The target was a Bro-N domain-containing protein from Bacillales, and the binder was a nanobody. The site spanned several strands rich in aromatic and aliphatic side chains, together with loops carrying acidic residues.

Target sequence: MAAEQRLSQVLTKKLGYYVPISEIGYETIWFMKDEVDNKLIPPQIIEHLAQPIIANSASFTDADGNYYLVIIIEIGLPEPYEVWLVNDEIVSDFLGDVD

Starting nanobody: QVQLQESGGGLVQPGGSLRLSCAASGFTFSDYAMYWVRQAPEKGLEWVSTISKDDDTTYYKDSVKGRFTVSRDNAKNTLYLQMNSLKPEDAAQYYCAKGANLKDLLDPRRGNGGYRGQGTQVTVSS

In silico complex, binder last:
Amino acid sequence: MAAEQRLSQVLTKKLGYYVPISEIGYETIWFMKDEVDNKLIPPQIIEHLAQPIIANSASFTDADGNYYLVIIIEIGLPEPYEVWLVNDEIVSDFLGDVD
Amino acid sequence: QVQLQESGGGLVQPGGSLRLSCAASGFTFSDYAMYWVRQAPEKGLEWVSTISKDDDTTYYKDSVKGRFTVSRDNAKNTLYLQMNSLKPEDAAQYYCAKGANLKDLLDPRRGNGGYRGQGTQVTVSS
Repeated sequence: MAAEQRLSQVLTKKLGYYVPISEIGYETIWFMKDEVDNKLIPPQIIEHLAQPIIANSASFTDADGNYYLVIIIEIGLPEPYEVWLVNDEIVSDFLGDVD
Repeated sequence: QVQLQESGGGLVQPGGSLRLSCAASGFTFSDYAMYWVRQAPEKGLEWVSTISKDDDTTYYKDSVKGRFTVSRDNAKNTLYLQMNSLKPEDAAQYYCAKGANLKDLLDPRRGNGGYRGQGTQVTVSS
């Protein structure tokens, strides 16, 4: 599932209104391993990746000014790694399974 | 606003050469690793080359190693890709890209300027 589709799906359920993909910023981004913030991508994940690290990001700012960001790394991993941030804080339980 | 403008693409015959340039503004160019990536029609983005912020270290996709050379001129805020011995499989839209860090990703205004430019087309025909 593409990052913007996933952000739309999760936010629609979380916020209680439809968040269309057209309002979600989407970018493919690249990191060198020595440029990575370990809070964002833990060393246990980094050690399995080729260089550069290729990730997809999606972002949305709601009407109250809250900023939502998901970063997904798939290439080089047996299962996708996802990290969610709200207003510059990592939110480990924001994701849930399907919800 | 981060701005990246690629140029230097064109049509060449196999075995030919092109030099791509990327003019950068809106950030401290010397503080970032810079990337060349490419996209052929109906394909995903493919990494081509990286140059570190210190100019000492370059990295290449295996299929272009020995044929392509990445370089930068920090005084001119410009990234370069010298492409020699071009093959039909090198044909693509070429983009330069700025490296990402957490501070950049958390800026809500980053959606106004991406981490890559609009690209320049490289066409290789026999």

All structures and binding effects described here were computed, and none was measured. Residues are numbered sequentially along each chain, not by an antibody scheme.

In the starting design, the first incumbent, binder Tyr35 in CDR1 lay against target Trp30, Met32 and Pro52 and hydrogen-bonded to Glu35 and the Met32 backbone. Framework and CDR2 residues gathered around the same patch. The binder's CDR3 covered target Ile29 and Phe31 and reached out to Leu40, Tyr67 and Leu85.

The first mutant, Tyr35Pro, ranked far lower than the incumbent. It had no reliable pose, so its contacts could not be read. Proline lacks the aromatic ring and hydroxyl that tyrosine presented to the target, and it can also distort a strand, so either effect may have contributed.

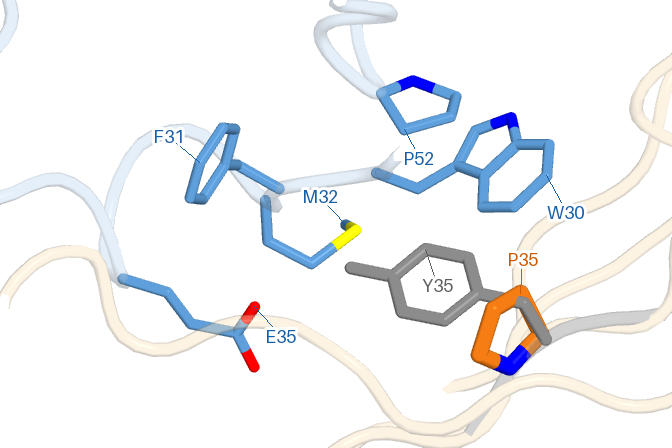
Tyr35Pro laid onto the earlier pose near target Trp30, Met32, Glu35 and Pro52, with the old side chain gray, the new one orange and target residues blue. These views use one predicted model apiece and draw its polar contacts as dashes; the description keeps to bonds found in a majority of the models.

Pairing Tyr35Val with Ala100Leu gave a lower rank, and the complex could not be modelled with confidence. Valine could not supply tyrosine's side-chain hydrogen bonds, while leucine added bulk where binder Ala100 had fitted against target Ile29 and Phe31. The two possible costs could not be separated.

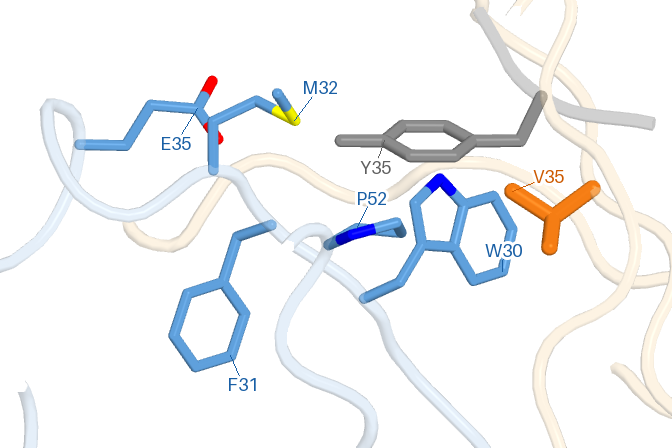
Tyr35Val beside target Trp30, Met32, Glu35 and Pro52.

The mutant carrying Ala97Val and Gly114Ala ranked about level with the incumbent and was not kept. Valine rested on target Trp30 as alanine had, while binder position 114 lost its faint touch on target Glu27. Binder Arg110 gained a salt bridge to that glutamate, but binder Tyr115 let go of it, and binder Leu105 lost a backbone hydrogen bond to target Tyr67. Gains and losses may have cancelled.

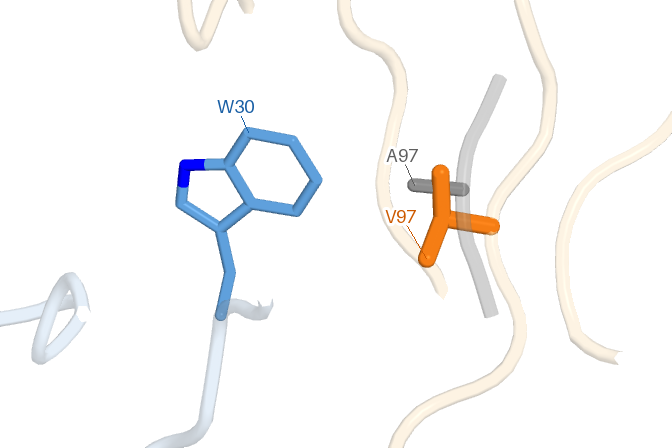
Ala97Val next to target Trp30.

Tyr59Trp with Arg110Lys ranked lower. In the incumbent, binder Tyr59 leaned on target Met32 and binder Arg110 hydrogen-bonded to target Ser57; the mutant gave no dependable pose for comparison. The larger ring may have fitted poorly, or the shorter lysine may have missed the serine.

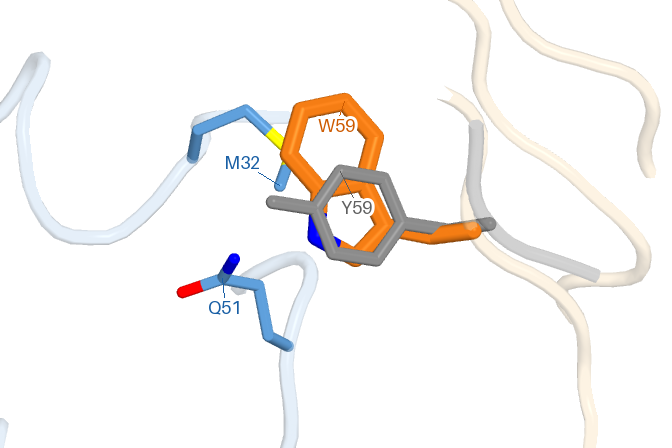
Tyr59Trp with target Met32 and Gln51.

The single replacement Gly99Ala also ranked lower. Glycine had only grazed target Trp30, and the mutant's placement was uncertain, so contacts did not explain the result. Perhaps this part of CDR3 needed glycine's backbone freedom or had no room for a methyl group.

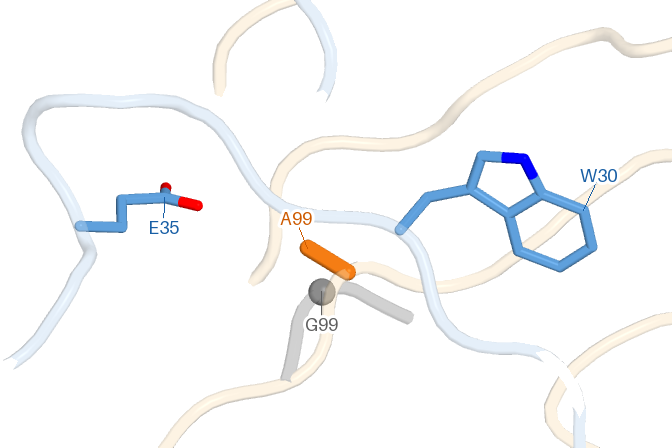
Gly99Ala near target Trp30 and Glu35.

A lower rank followed when Pro108Gly was combined with Arg110Lys. Binder Pro108 had rested on target Tyr67, and glycine would remove that surface while loosening the loop, though no trustworthy pose confirmed this. Both mutants containing Arg110Lys had fallen, but neither isolated its effect.

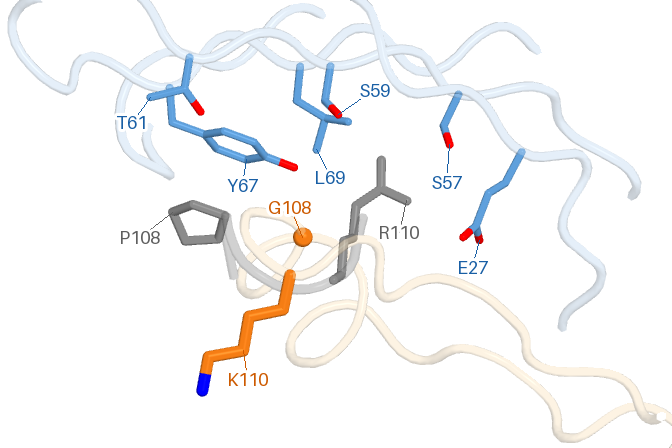
Pro108Gly and Arg110Lys among target Glu27, Ser57, Ser59 and Tyr67.

Lys103Arg with Gly114Asn ranked higher, and this mutant became the incumbent. Where lysine had made no lasting contact, binder Arg103 formed a salt bridge with target Asp37, and binder Asn114 turned a faint touch on target Glu27 into a hydrogen bond. Both offered hydrogen-bond donors to acidic residues, a plausible benefit that could not be assigned to either alone.

The nanobody also shifted. Its Tyr59 gained a hydrogen bond to target Gln51 and its Trp47 met target Ile54, while its Tyr35 and Thr50 lost their packing against target Met32.

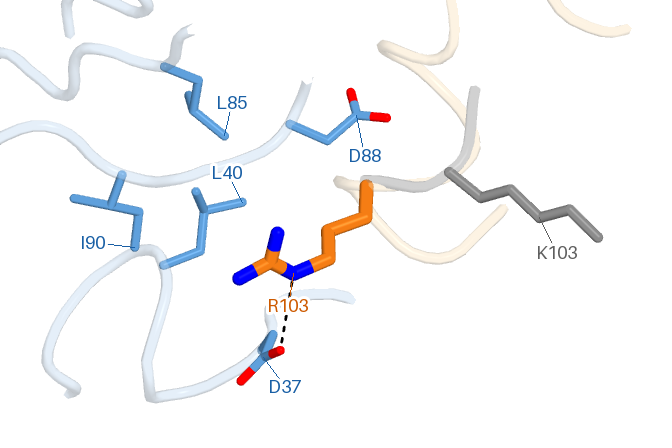
Lys103Arg with target Asp37, Leu40, Leu85 and Asp88.

Made on this new incumbent, Tyr59His ranked far lower. Tyrosine had lain against target Met32 and Gln51 and hydrogen-bonded to the latter. The mutant could not be placed reliably, but histidine's smaller, more polar ring probably could not provide the same surface and reach.

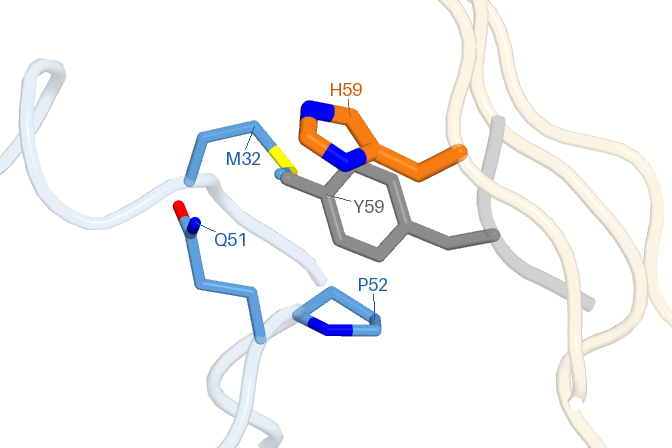
Tyr59His beside target Met32, Gln51 and Pro52.

Tyr59Asn likewise ranked far lower and yielded no convincing pose. Asparagine can form hydrogen bonds, but it is much shorter than tyrosine and has no ring to lay against target Met32. A polar group alone was apparently not enough.

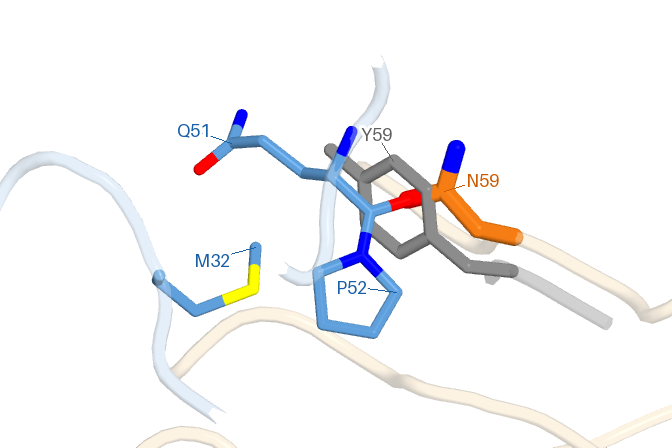
Tyr59Asn beside target Met32, Gln51 and Pro52.

With Leu106Val, the mutant ranked higher and took over as the incumbent. Leucine had contacted target Leu69 and Ile71, with a backbone hydrogen bond to Tyr67. Valine kept Leu69 and Ile71 and added target Ile29 and Ser57, suggesting that its compact, branched shape sat better on the strands. Neighbouring binder Asp107 now lay against target Tyr67 and hydrogen-bonded to it. The gain came even though binder Arg103 lost its bridge to target Asp37 and binder Trp47 left target Ile54.

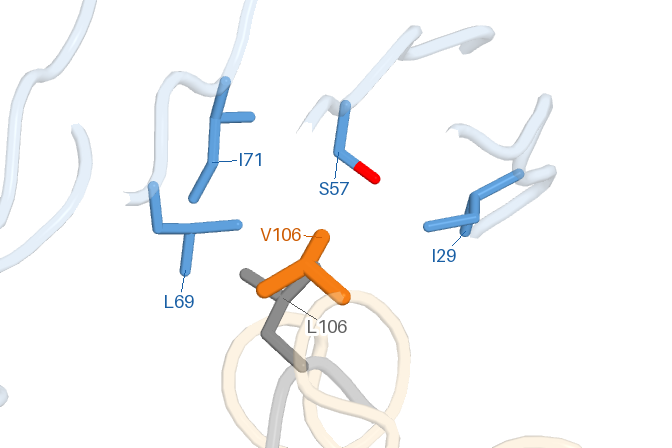
Leu106Val among target Ile29, Ser57, Leu69 and Ile71.

Next door, Leu105Tyr ranked far below the updated incumbent. Leucine had rested on target Ile29, whereas tyrosine met target Leu69 in a shifted pose. Binder Val106 also left Ile29, binder Arg103 left target Leu40, and binder Tyr59 lost its hydrogen bond to target Gln51. The large ring seemed to be accommodated only at the expense of contacts elsewhere.

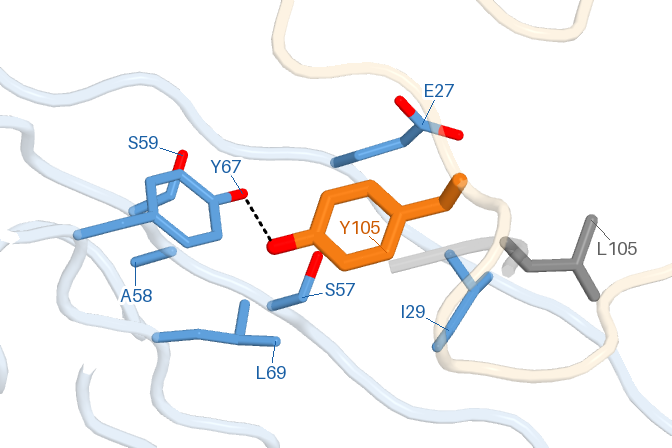
Leu105Tyr with target Ile29, Ser57, Tyr67 and Leu69.

Together, Tyr35Phe and Leu105Lys ranked far lower. Phenylalanine covered target Trp30, Phe31, Met32 and Pro52 but lacked the hydroxyl for tyrosine's hydrogen bonds. Lysine found no stable partner where leucine had met the nonpolar target Ile29. The binder moved, and its Val106 came away from target Ile29, Ser57 and Ile71. Either the missing hydroxyl or the new charge could have been responsible.

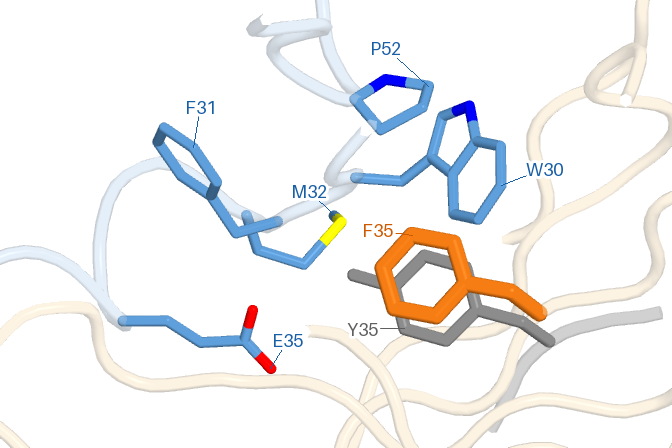
Tyr35Phe against target Trp30, Phe31, Met32, Glu35 and Pro52.

The combination of Arg103Met and Pro108Met ranked lower. In this incumbent, binder Arg103 lay along target Leu40 and Leu85 and formed a salt bridge with Asp88; the uncharged methionine kept only Leu40. Binder Met108 made no persistent contact where proline had brushed target Ser59 and Tyr67. The pose shifted and binder Val106 again lost much of its packing, so the missing bridge was only one possible cause.

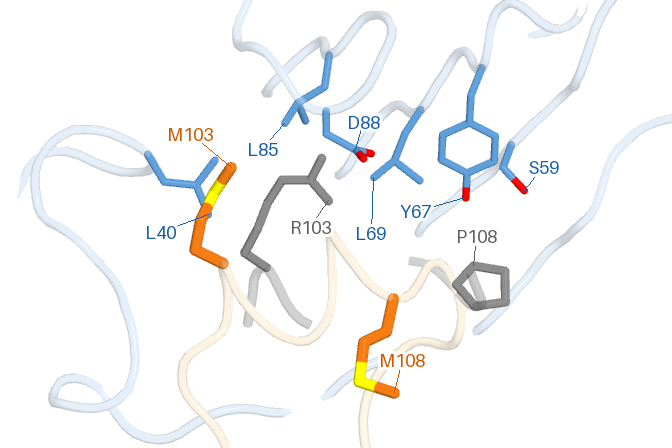
Arg103Met and Pro108Met near target Leu40, Tyr67, Leu85 and Asp88.

Asp54Ser with Tyr59Val ranked far lower. Serine removed a negative charge close to target Asp34, which would ordinarily be expected to help, but binder Lys53 lost its salt bridge to that same residue. Valine merely skimmed target Gln51, giving up tyrosine's hydrogen bond and its contact with target Met32. The earlier single replacements of binder Tyr59 made its loss the likelier cause, without proving it.

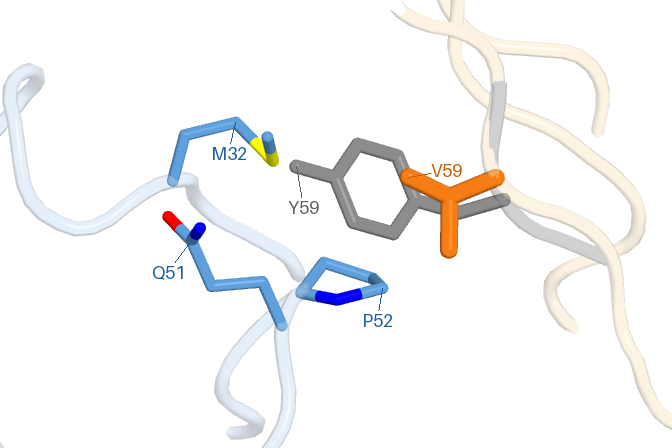
Tyr59Val beside target Met32, Gln51 and Pro52.

On its own, Ala100Val lowered the rank. Alanine by now only brushed target Glu35, and valine added no more than glancing contacts with target Trp30 and Phe31. Further along CDR3, Arg103 left target Leu40, Val106 left target Ile29, and Asp107 lost its hydrogen bond to target Tyr67. The added bulk probably disturbed how the loop sat.

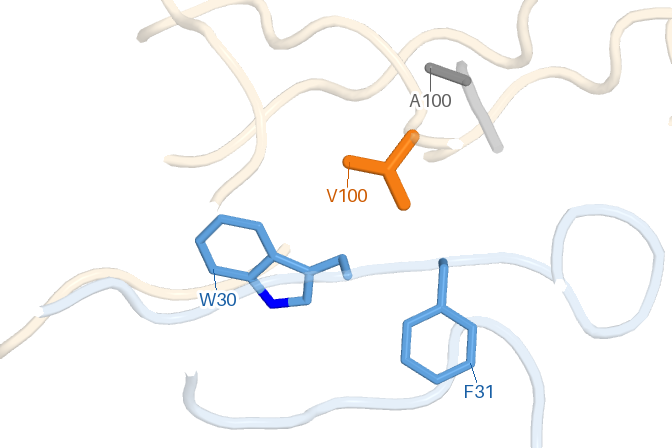
Ala100Val next to target Trp30 and Phe31.

The mutant with Tyr35Leu and Pro108Met ranked far lower, and its binding geometry remained unresolved. Leucine was hydrophobic but could reproduce neither tyrosine's flat ring against target Trp30 nor its hydrogen bonds. Binder Pro108 had made little contact, though replacing it may have changed the shape of CDR3.

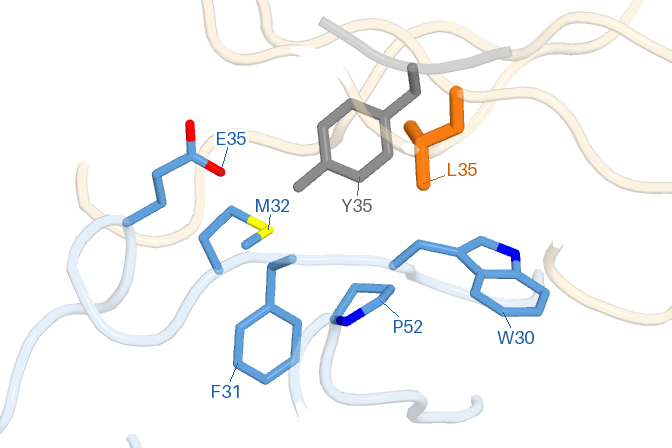
Tyr35Leu beside target Trp30, Met32, Glu35 and Pro52.

Combining Thr50Leu and Asp107Val gave a far lower rank, again without a reliable pose. Binder Thr50 had sat just within reach of target Met32 and Pro52, where leucine may have been too large. Valine removed binder Asp107's unfavorable charge near target Asp88, but also its ability to form a side-chain hydrogen bond with target Tyr67.

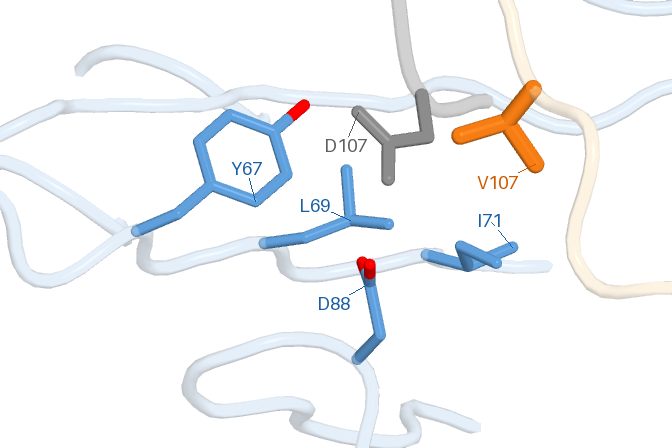
Asp107Val with target Tyr67, Leu69, Ile71 and Asp88.

The best design overall carried Lys103Arg, Leu106Val and Gly114Asn, all in CDR3. It ranked far higher than the start in predicted binding, and its interface was modelled with moderate confidence.

Final nanobody: QVQLQESGGGLVQPGGSLRLSCAASGFTFSDYAMYWVRQAPEKGLEWVSTISKDDDTTYYKDSVKGRFTVSRDNAKNTLYLQMNSLKPEDAAQYYCAKGANLRDLVDPRRGNGNYRGQGTQVTVSS

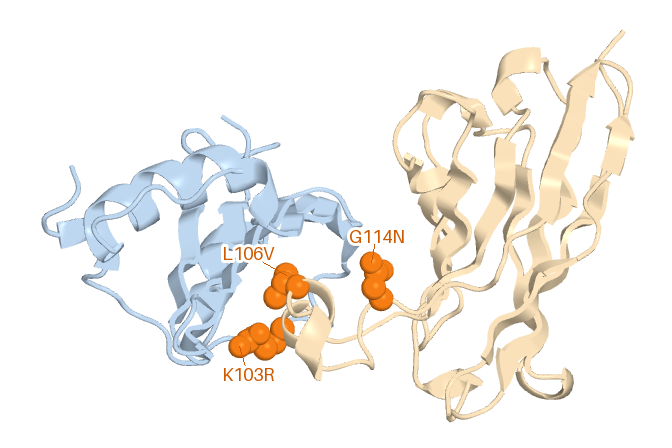
The whole final complex, with the target pale blue, the binder pale orange and side chains that differ from the start as orange spheres.

For this target, the predictions favored tyrosines at binder positions 35 and 59, each combining a ring with hydrogen bonding. The first served target Trp30, Pro52, Glu35 and the Met32 backbone, supported by binder Leu45 and Trp47, and the second served target Met32 and Gln51. Around target Ile29, they favored aliphatic binder side chains: leucine at 102 and 105 and the smaller valine at 106. The acidic residues were met by basic or polar partners, with binder Lys53 at target Asp34 and binder Arg103 and Arg109 at target Asp88. Binder Asn114 reached target Glu27 when introduced, although it was not among the main final contacts.

The predictions argued against replacing either tyrosine, adding bulk at binder positions 99 and 100, or placing a large ring at 105. Mutants that replaced binder Pro108, put a charge at 105, or removed binder Asp54 or Asp107 also ranked lower, but each carried a second replacement, so those warnings were less certain.